Interviewer: The target is DNA-entry nuclease from Brevibacillus, possibly a single domain of it, with this sequence: MMFHPDFHPNQGKPFSDEETAYLCKFYATDTLKSLSLALGRLEKSLEYRIKYLKKKALFDYYRAKWDRQMNA

The starting minibinder is: NNKEISKLIDSLESIPSHKIKKKFLKKLREETKKGELDADELKKEFKEEYGDELTPEQLEAIAYVADRALLFQKFKAKN

The two are predicted to dock like this:
């Protein structure tokens, strides 16, 4: 998959908390291609973000953030 | 299940008209950024205008992406 400015307008920008929560919530049930289109970032960048969050033990924190905020 | 979603999204990339793909993504991104995305209207617009140029699977892919963008828009609005 190649960089395309219309597909990946957010590539290279810092992840927001909202983007991170969305990514963690749907990582297991959606595809990287769909997540890439929704967030406007390369699939590989999403994979690196998930790896980083799991290494820092933050993946479940952000997944729970989605549920708390959407169900509040 | 994730394999089926991946095949669906691949059909979006297979749309032969770059005009259709570009118009869809431009409209999706602009409306999502403004918090004004109406996924049902976007699906209806593309089905009515381009339905003869798109396979049913390509239309379903457009609908899926629009629904995911709307879900993200709703989350941002709650924060």

Designer: All structures and binding outcomes here are computational estimates, and none has been measured.

Interviewer: What happens with S to L at position 6 of the binder, together with L to A at position 25?

Designer: The pair is predicted to diminish binding, so the starting design remains the reference. S6, in helix 1, only grazes the target's T31, while L25, in helix 2, rests against its F7. Alanine may be too short to cover that ring, but the variant has no reliable placement, and neither replacement is isolated.

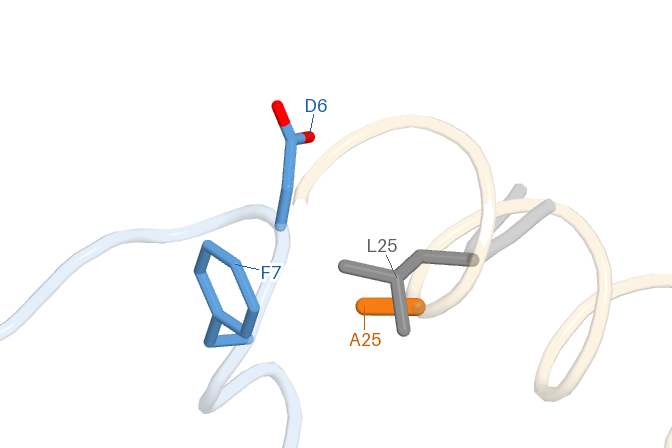
L to A at position 25 near the target's D6 and F7, with the old side chain gray, the new one orange and target residues blue. Dashes in these pictures mark polar contacts in a single prediction; the text follows the consensus of the predictions, so the two can differ.

Interviewer: And R to K at position 29?

Designer: That replacement is predicted to diminish binding. R29, in helix 2, hydrogen-bonds to the target's backbone at F7 and L37 and lies against P9. Lysine keeps the charge but lacks arginine's reach and forked tip, so charge alone appears insufficient.

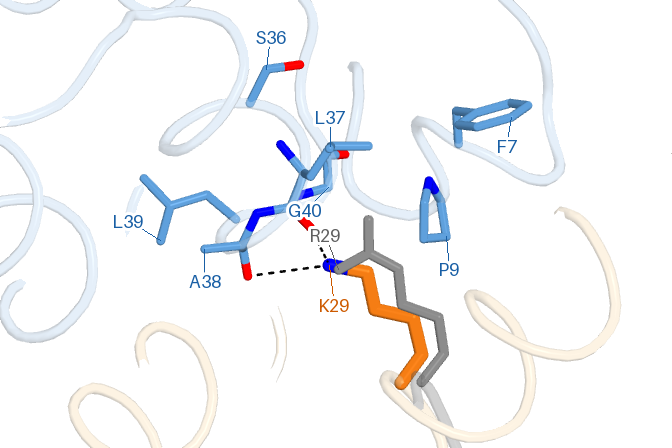
R to K at position 29, with the target's F7, P9 and L37.

Interviewer: What about E to K at position 13 with F to Q at position 75?

Designer: Together they are predicted to diminish binding sharply. E13, in helix 1, just brushes the target's K33, which a lysine might repel. F75, in helix 4, nestles among the target's E18, A21, W66, Q69 and M70, where glutamine would offer less nonpolar surface. Either could contribute.

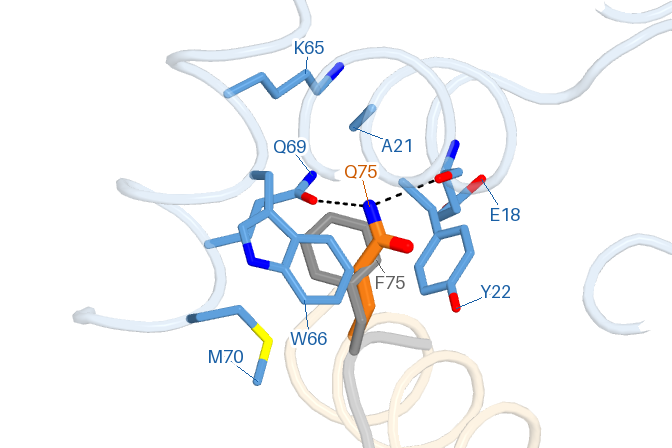
F to Q at position 75, with the target's E18, A21, W66, Q69 and M70.

Interviewer: Suppose the only replacement is F to L at position 75.

Designer: It is predicted to diminish binding, and no dependable complex emerges. Leucine is still hydrophobic, so I infer that the patch around the target's W66 and M70 prefers the size and flat face of a ring.

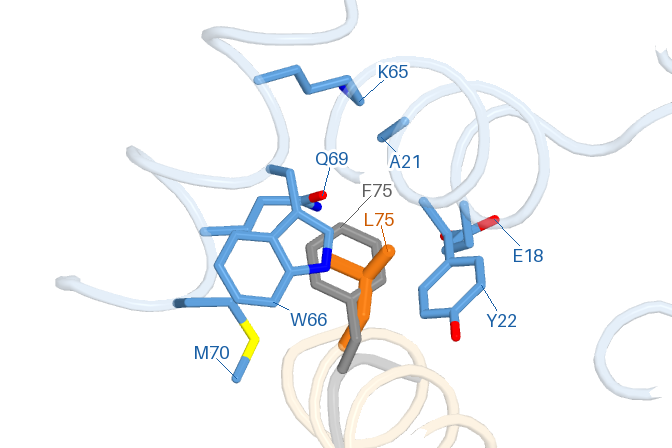
F to L at position 75, near the target's A21, W66 and M70.

Interviewer: How does I to L at position 9 fare?

Designer: Predicted binding is essentially unchanged, and the reference stays. I9, in helix 1, leans on the target's K33, and leucine keeps that contact while also reaching S34. Either aliphatic shape seems to suit the hydrocarbon stem of that lysine.

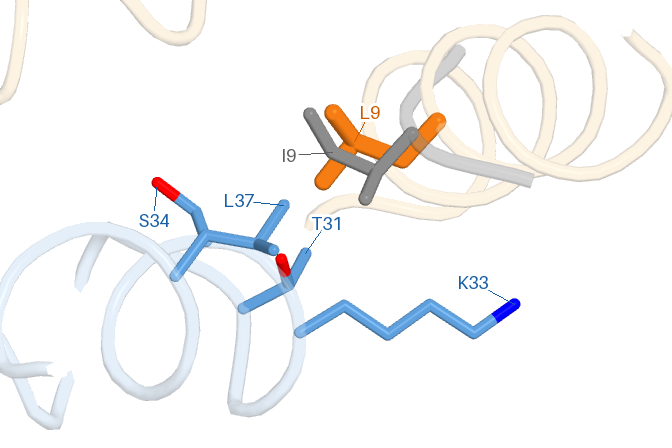
I to L at position 9, beside the target's K33 and S34.

Interviewer: What does K to S at position 76 do?

Designer: Serine is predicted to diminish binding. K76, in helix 4, lies along the target's E18. The variant's placement is uncertain, but a short, neutral residue probably loses both that packing and a favorable charge near the glutamate.

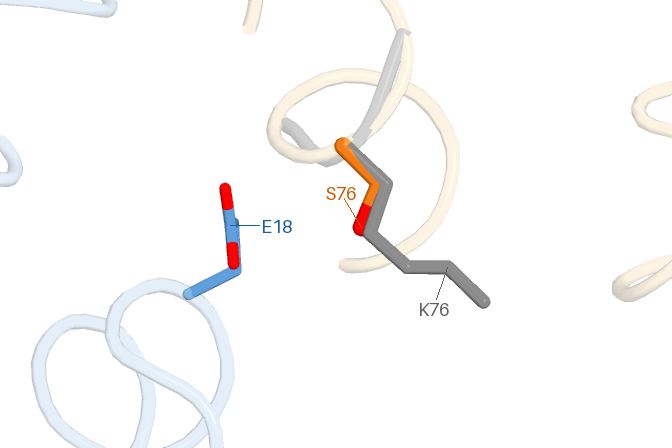
K to S at position 76, beside the target's E18.

Interviewer: Take N to D at position 2 with F to L at position 75.

Designer: This variant is predicted to diminish binding greatly, more than the leucine alone. N2, in the binder's opening loop, skims the target from A28 to T31. An aspartate might repel the target's D30, compounding the loss of the ring, though there is no trustworthy structure to confirm it.

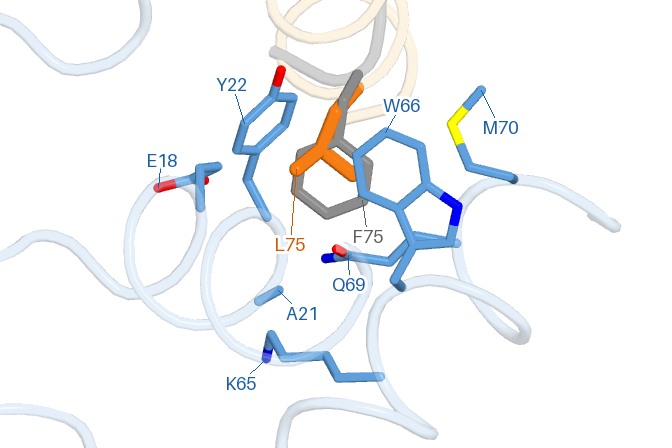
F to L at position 75, amid the target's E18, A21, W66 and M70.

Interviewer: And F to N at position 75 by itself?

Designer: It is predicted to diminish binding severely, a larger setback than leucine. Asparagine is both small and polar, so it presumably covers the target's A21, W66 and M70 even less well.

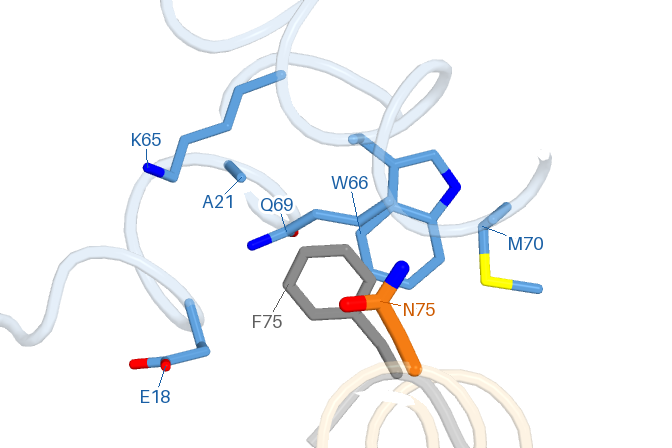
F to N at position 75, with the target's A21, W66, Q69 and M70.

Interviewer: What comes of R to Y at position 29 plus R to A at position 68?

Designer: The combination is predicted to diminish binding heavily. Besides giving up R29's backbone bonds, it removes R68 from helix 4. That arginine hydrogen-bonds to the target's Y22, rests on F26 and forms a salt bridge with D30. Alanine can replace little of this, but the loss cannot be divided between the replacements.

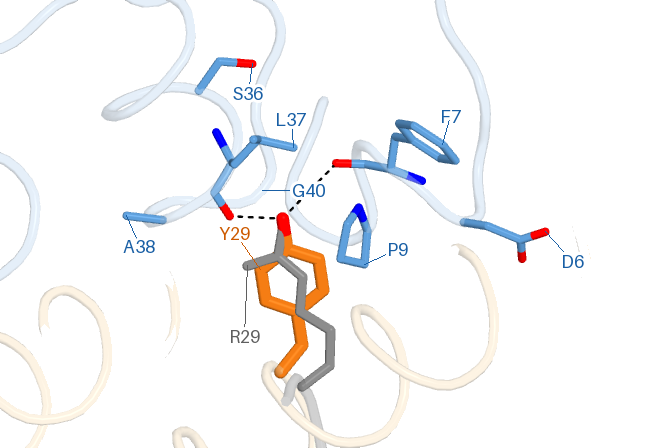
R to Y at position 29, near the target's F7, P9 and L37.

Interviewer: How about R to K at position 29 with K to N at position 78?

Designer: They are predicted to diminish binding, as the lysine at 29 does alone. K78, in helix 4, lies against the target's M70 and hydrogen-bonds to its backbone. Asparagine may fall short of it, but its own effect is unclear.

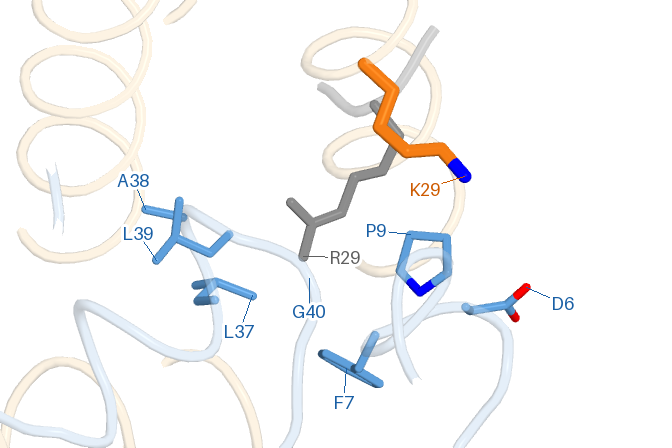
R to K at position 29, alongside the target's F7, P9, L37 and A38.

Interviewer: Consider R to L at position 68 and L to W at position 71.

Designer: That variant is predicted to diminish binding substantially and has no convincing fit. Leucine cannot make R68's salt bridge to the target's D30. L71, also in helix 4, sits against the target's F26 and W66, where tryptophan may be too bulky. Both explanations are plausible.

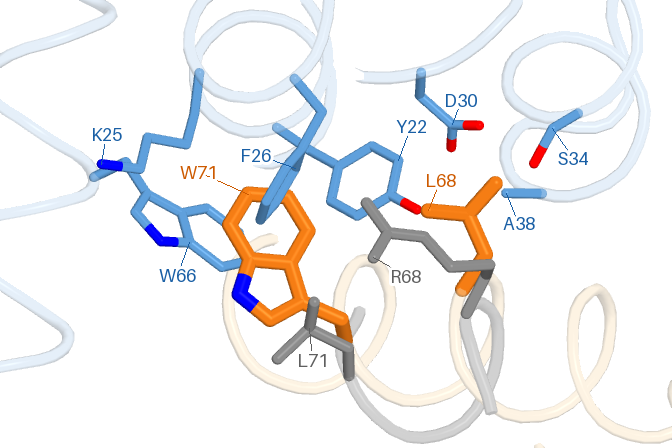
R to L at position 68 and L to W at position 71, laid onto the earlier design's pose, near the target's Y22, F26, D30 and W66.

Interviewer: What about L to Y at position 25?

Designer: Tyrosine is predicted to boost binding, and this variant becomes the reference. It keeps leucine's contact with the target's F7 and adds L37, suggesting that a broader side chain covers these hydrophobic residues better. Meanwhile, the salt bridge with the target's K33 passes from the binder's D10 to its E13.

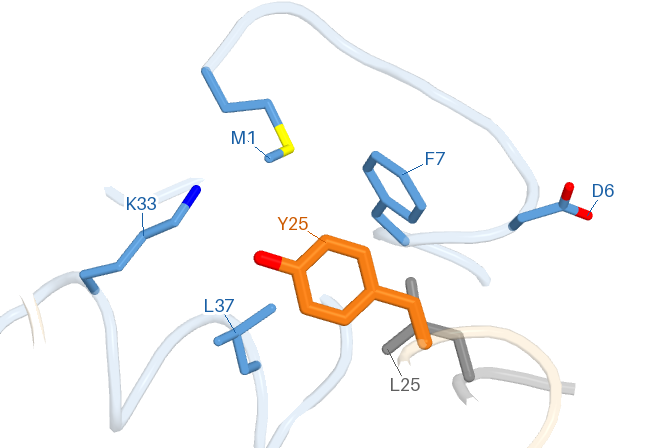
L to Y at position 25, with the target's F7 and L37.

Interviewer: On that background, what of F to E at position 75 with K to R at position 78?

Designer: These are predicted to diminish binding markedly. Glutamate replaces the ring with a negative charge near the target's E18, and arginine may alter K78's hold on the target's M70. Earlier results make me suspect position 75, but the complex is too uncertain to say.

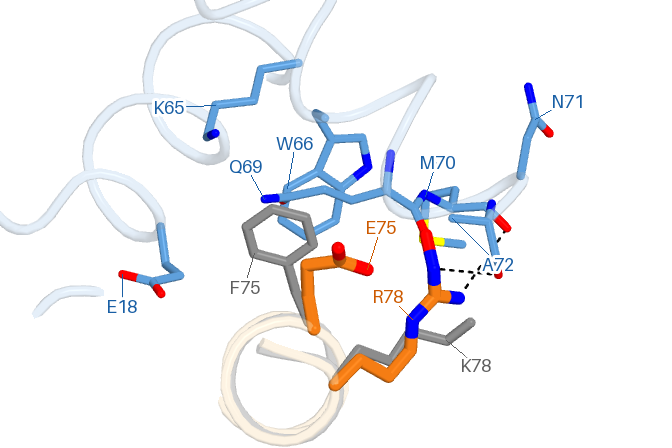
F to E at position 75 and K to R at position 78, near the target's E18, W66 and M70.

Interviewer: And R to L at position 68 with F to L at position 75?

Designer: This pairing is predicted to diminish binding steeply. It removes both the salt bridge to the target's D30 and the ring against its W66 and M70. Generic hydrophobic residues seem a poor substitute for that combination.

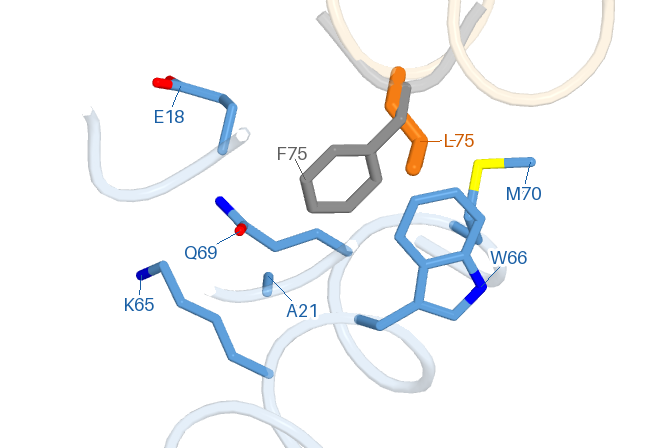
F to L at position 75, laid onto the earlier design's pose, with the target's A21, W66 and M70.

Interviewer: What happens with K to F at position 21?

Designer: It is predicted to boost binding strongly, giving a new reference that retains Y25. K21, in helix 2, has no consistent contact with the target, whereas phenylalanine meets its F7 and L37. Sitting one turn from Y25, it probably extends the same hydrophobic cluster. Elsewhere, the binder's I9 reaches L37 and its D10 regains the salt bridge with K33, while R29 loses its bond to the F7 backbone.

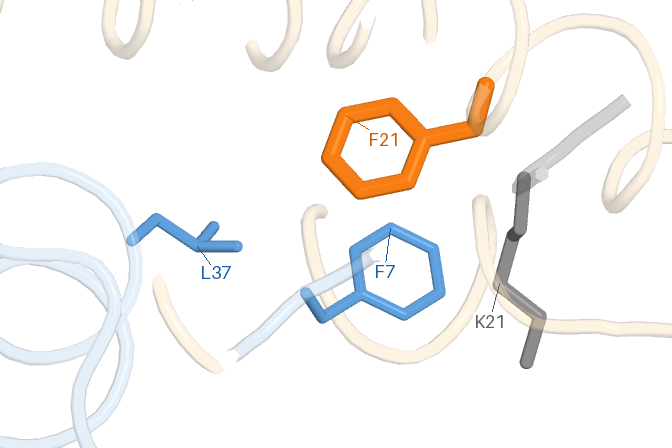
K to F at position 21, beside the target's F7 and L37.

Interviewer: Then F to L at position 21 with F to N at position 75?

Designer: Those replacements are predicted to diminish binding drastically. L21 still touches the target's F7 but misses L37. N75 hydrogen-bonds to the backbone of the target's W66 and retains W66, Q69 and M70 as packing partners, yet loses E18 and A21. The new bond apparently cannot offset the reduced coverage at the two sites.

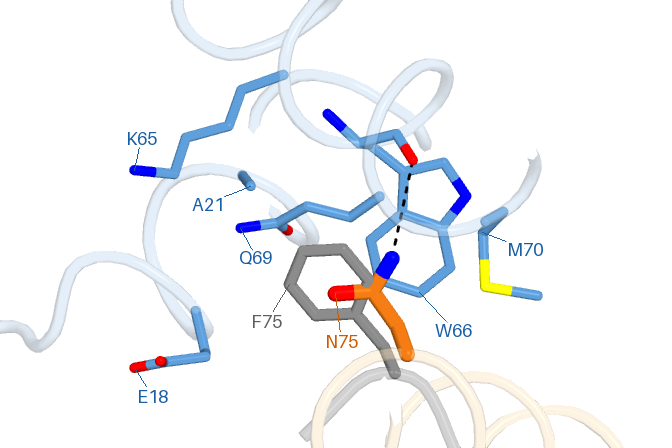
F to N at position 75, among the target's E18, A21, W66, Q69 and M70.

Interviewer: What about E to F at position 13 with F to Y at position 75?

Designer: The two are predicted to boost binding, and both carry into the new reference. Position 13 trades a salt bridge with the target's K33 for packing against M1 and F7, while Y75 keeps all of phenylalanine's partners. The extra ring beside F7 is a plausible cause, but neither replacement appears alone.

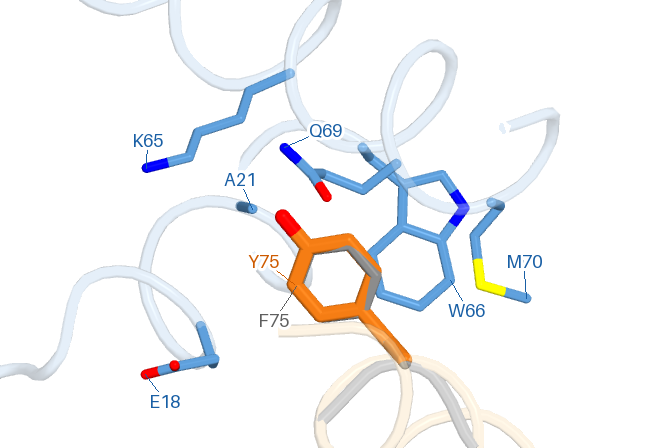
F to Y at position 75, surrounded by the target's E18, A21, W66, Q69 and M70.

Interviewer: How do R to Y at position 29 and N to D at position 79 fare?

Designer: They leave predicted binding about level, so the reference stands. R29, now bonded to the backbone of the target's A38, gives way to a tyrosine that lies against P9 and N10 and hydrogen-bonds to N10. At the binder's tail, N79 only grazes the target's E18 and Q69, while D79 brings a like charge close to E18. Gains and losses may cancel, or both may be small.

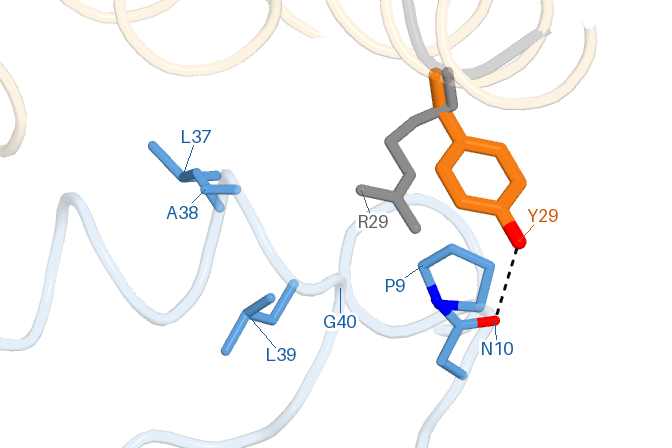
R to Y at position 29, with the target's P9, N10 and A38.

Interviewer: And L to F at position 71?

Designer: Phenylalanine is predicted to diminish binding considerably. It keeps leucine's contacts with the target's F26 and W66 and adds M70, so the local contacts don't explain the drop. The bulkier ring may shift the binder, since F13 loses the target's F7 and R29 loses its bond to A38.

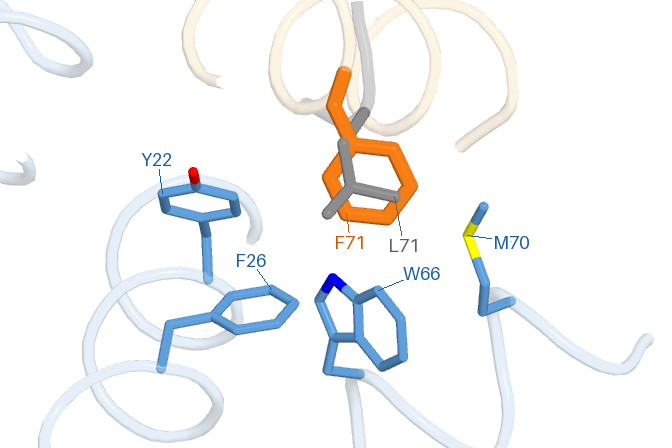
L to F at position 71, near the target's F26, W66 and M70.

Interviewer: Which design comes out best overall?

Designer: The reference with F13, F21, Y25 and Y75. It has a confidently modelled interface and is predicted to bind far better than the starting design: NNKEISKLIDSLFSIPSHKIFKKFYKKLREETKKGELDADELKKEFKEEYGDELTPEQLEAIAYVADRALLFQKYKAKN

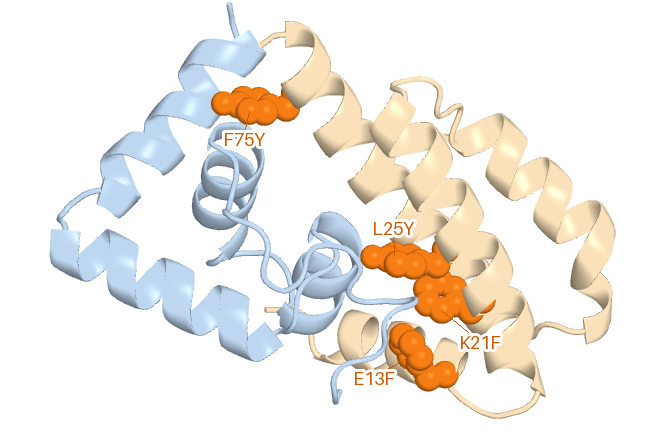
The whole final complex, with the target pale blue, the binder pale orange and side chains that differ from the start as orange spheres.

Interviewer: What does this target want from a binder?

Designer: The predictions favor aromatic cover for the target's F7 and L37, supplied by the binder's F21 and Y25, with F13 also against F7. On helix 4, they favor phenylalanine or tyrosine at 75, against the target's W66 and M70, and leucine at 71. The binder's R68 and Y64 engage the target's D30, and K76 lies on its E18. F72 packs against the target's Y22 and L39, though neither it nor Y64 is varied.

Position 9 accepts isoleucine or leucine. Position 29 favors arginine over lysine, with tyrosine tolerated in one later pairing. The predictions argue against smaller, non-aromatic residues at 75, a ring at 71 and serine at 76. Every variant lacking R68 also fares much worse, although each carries another replacement.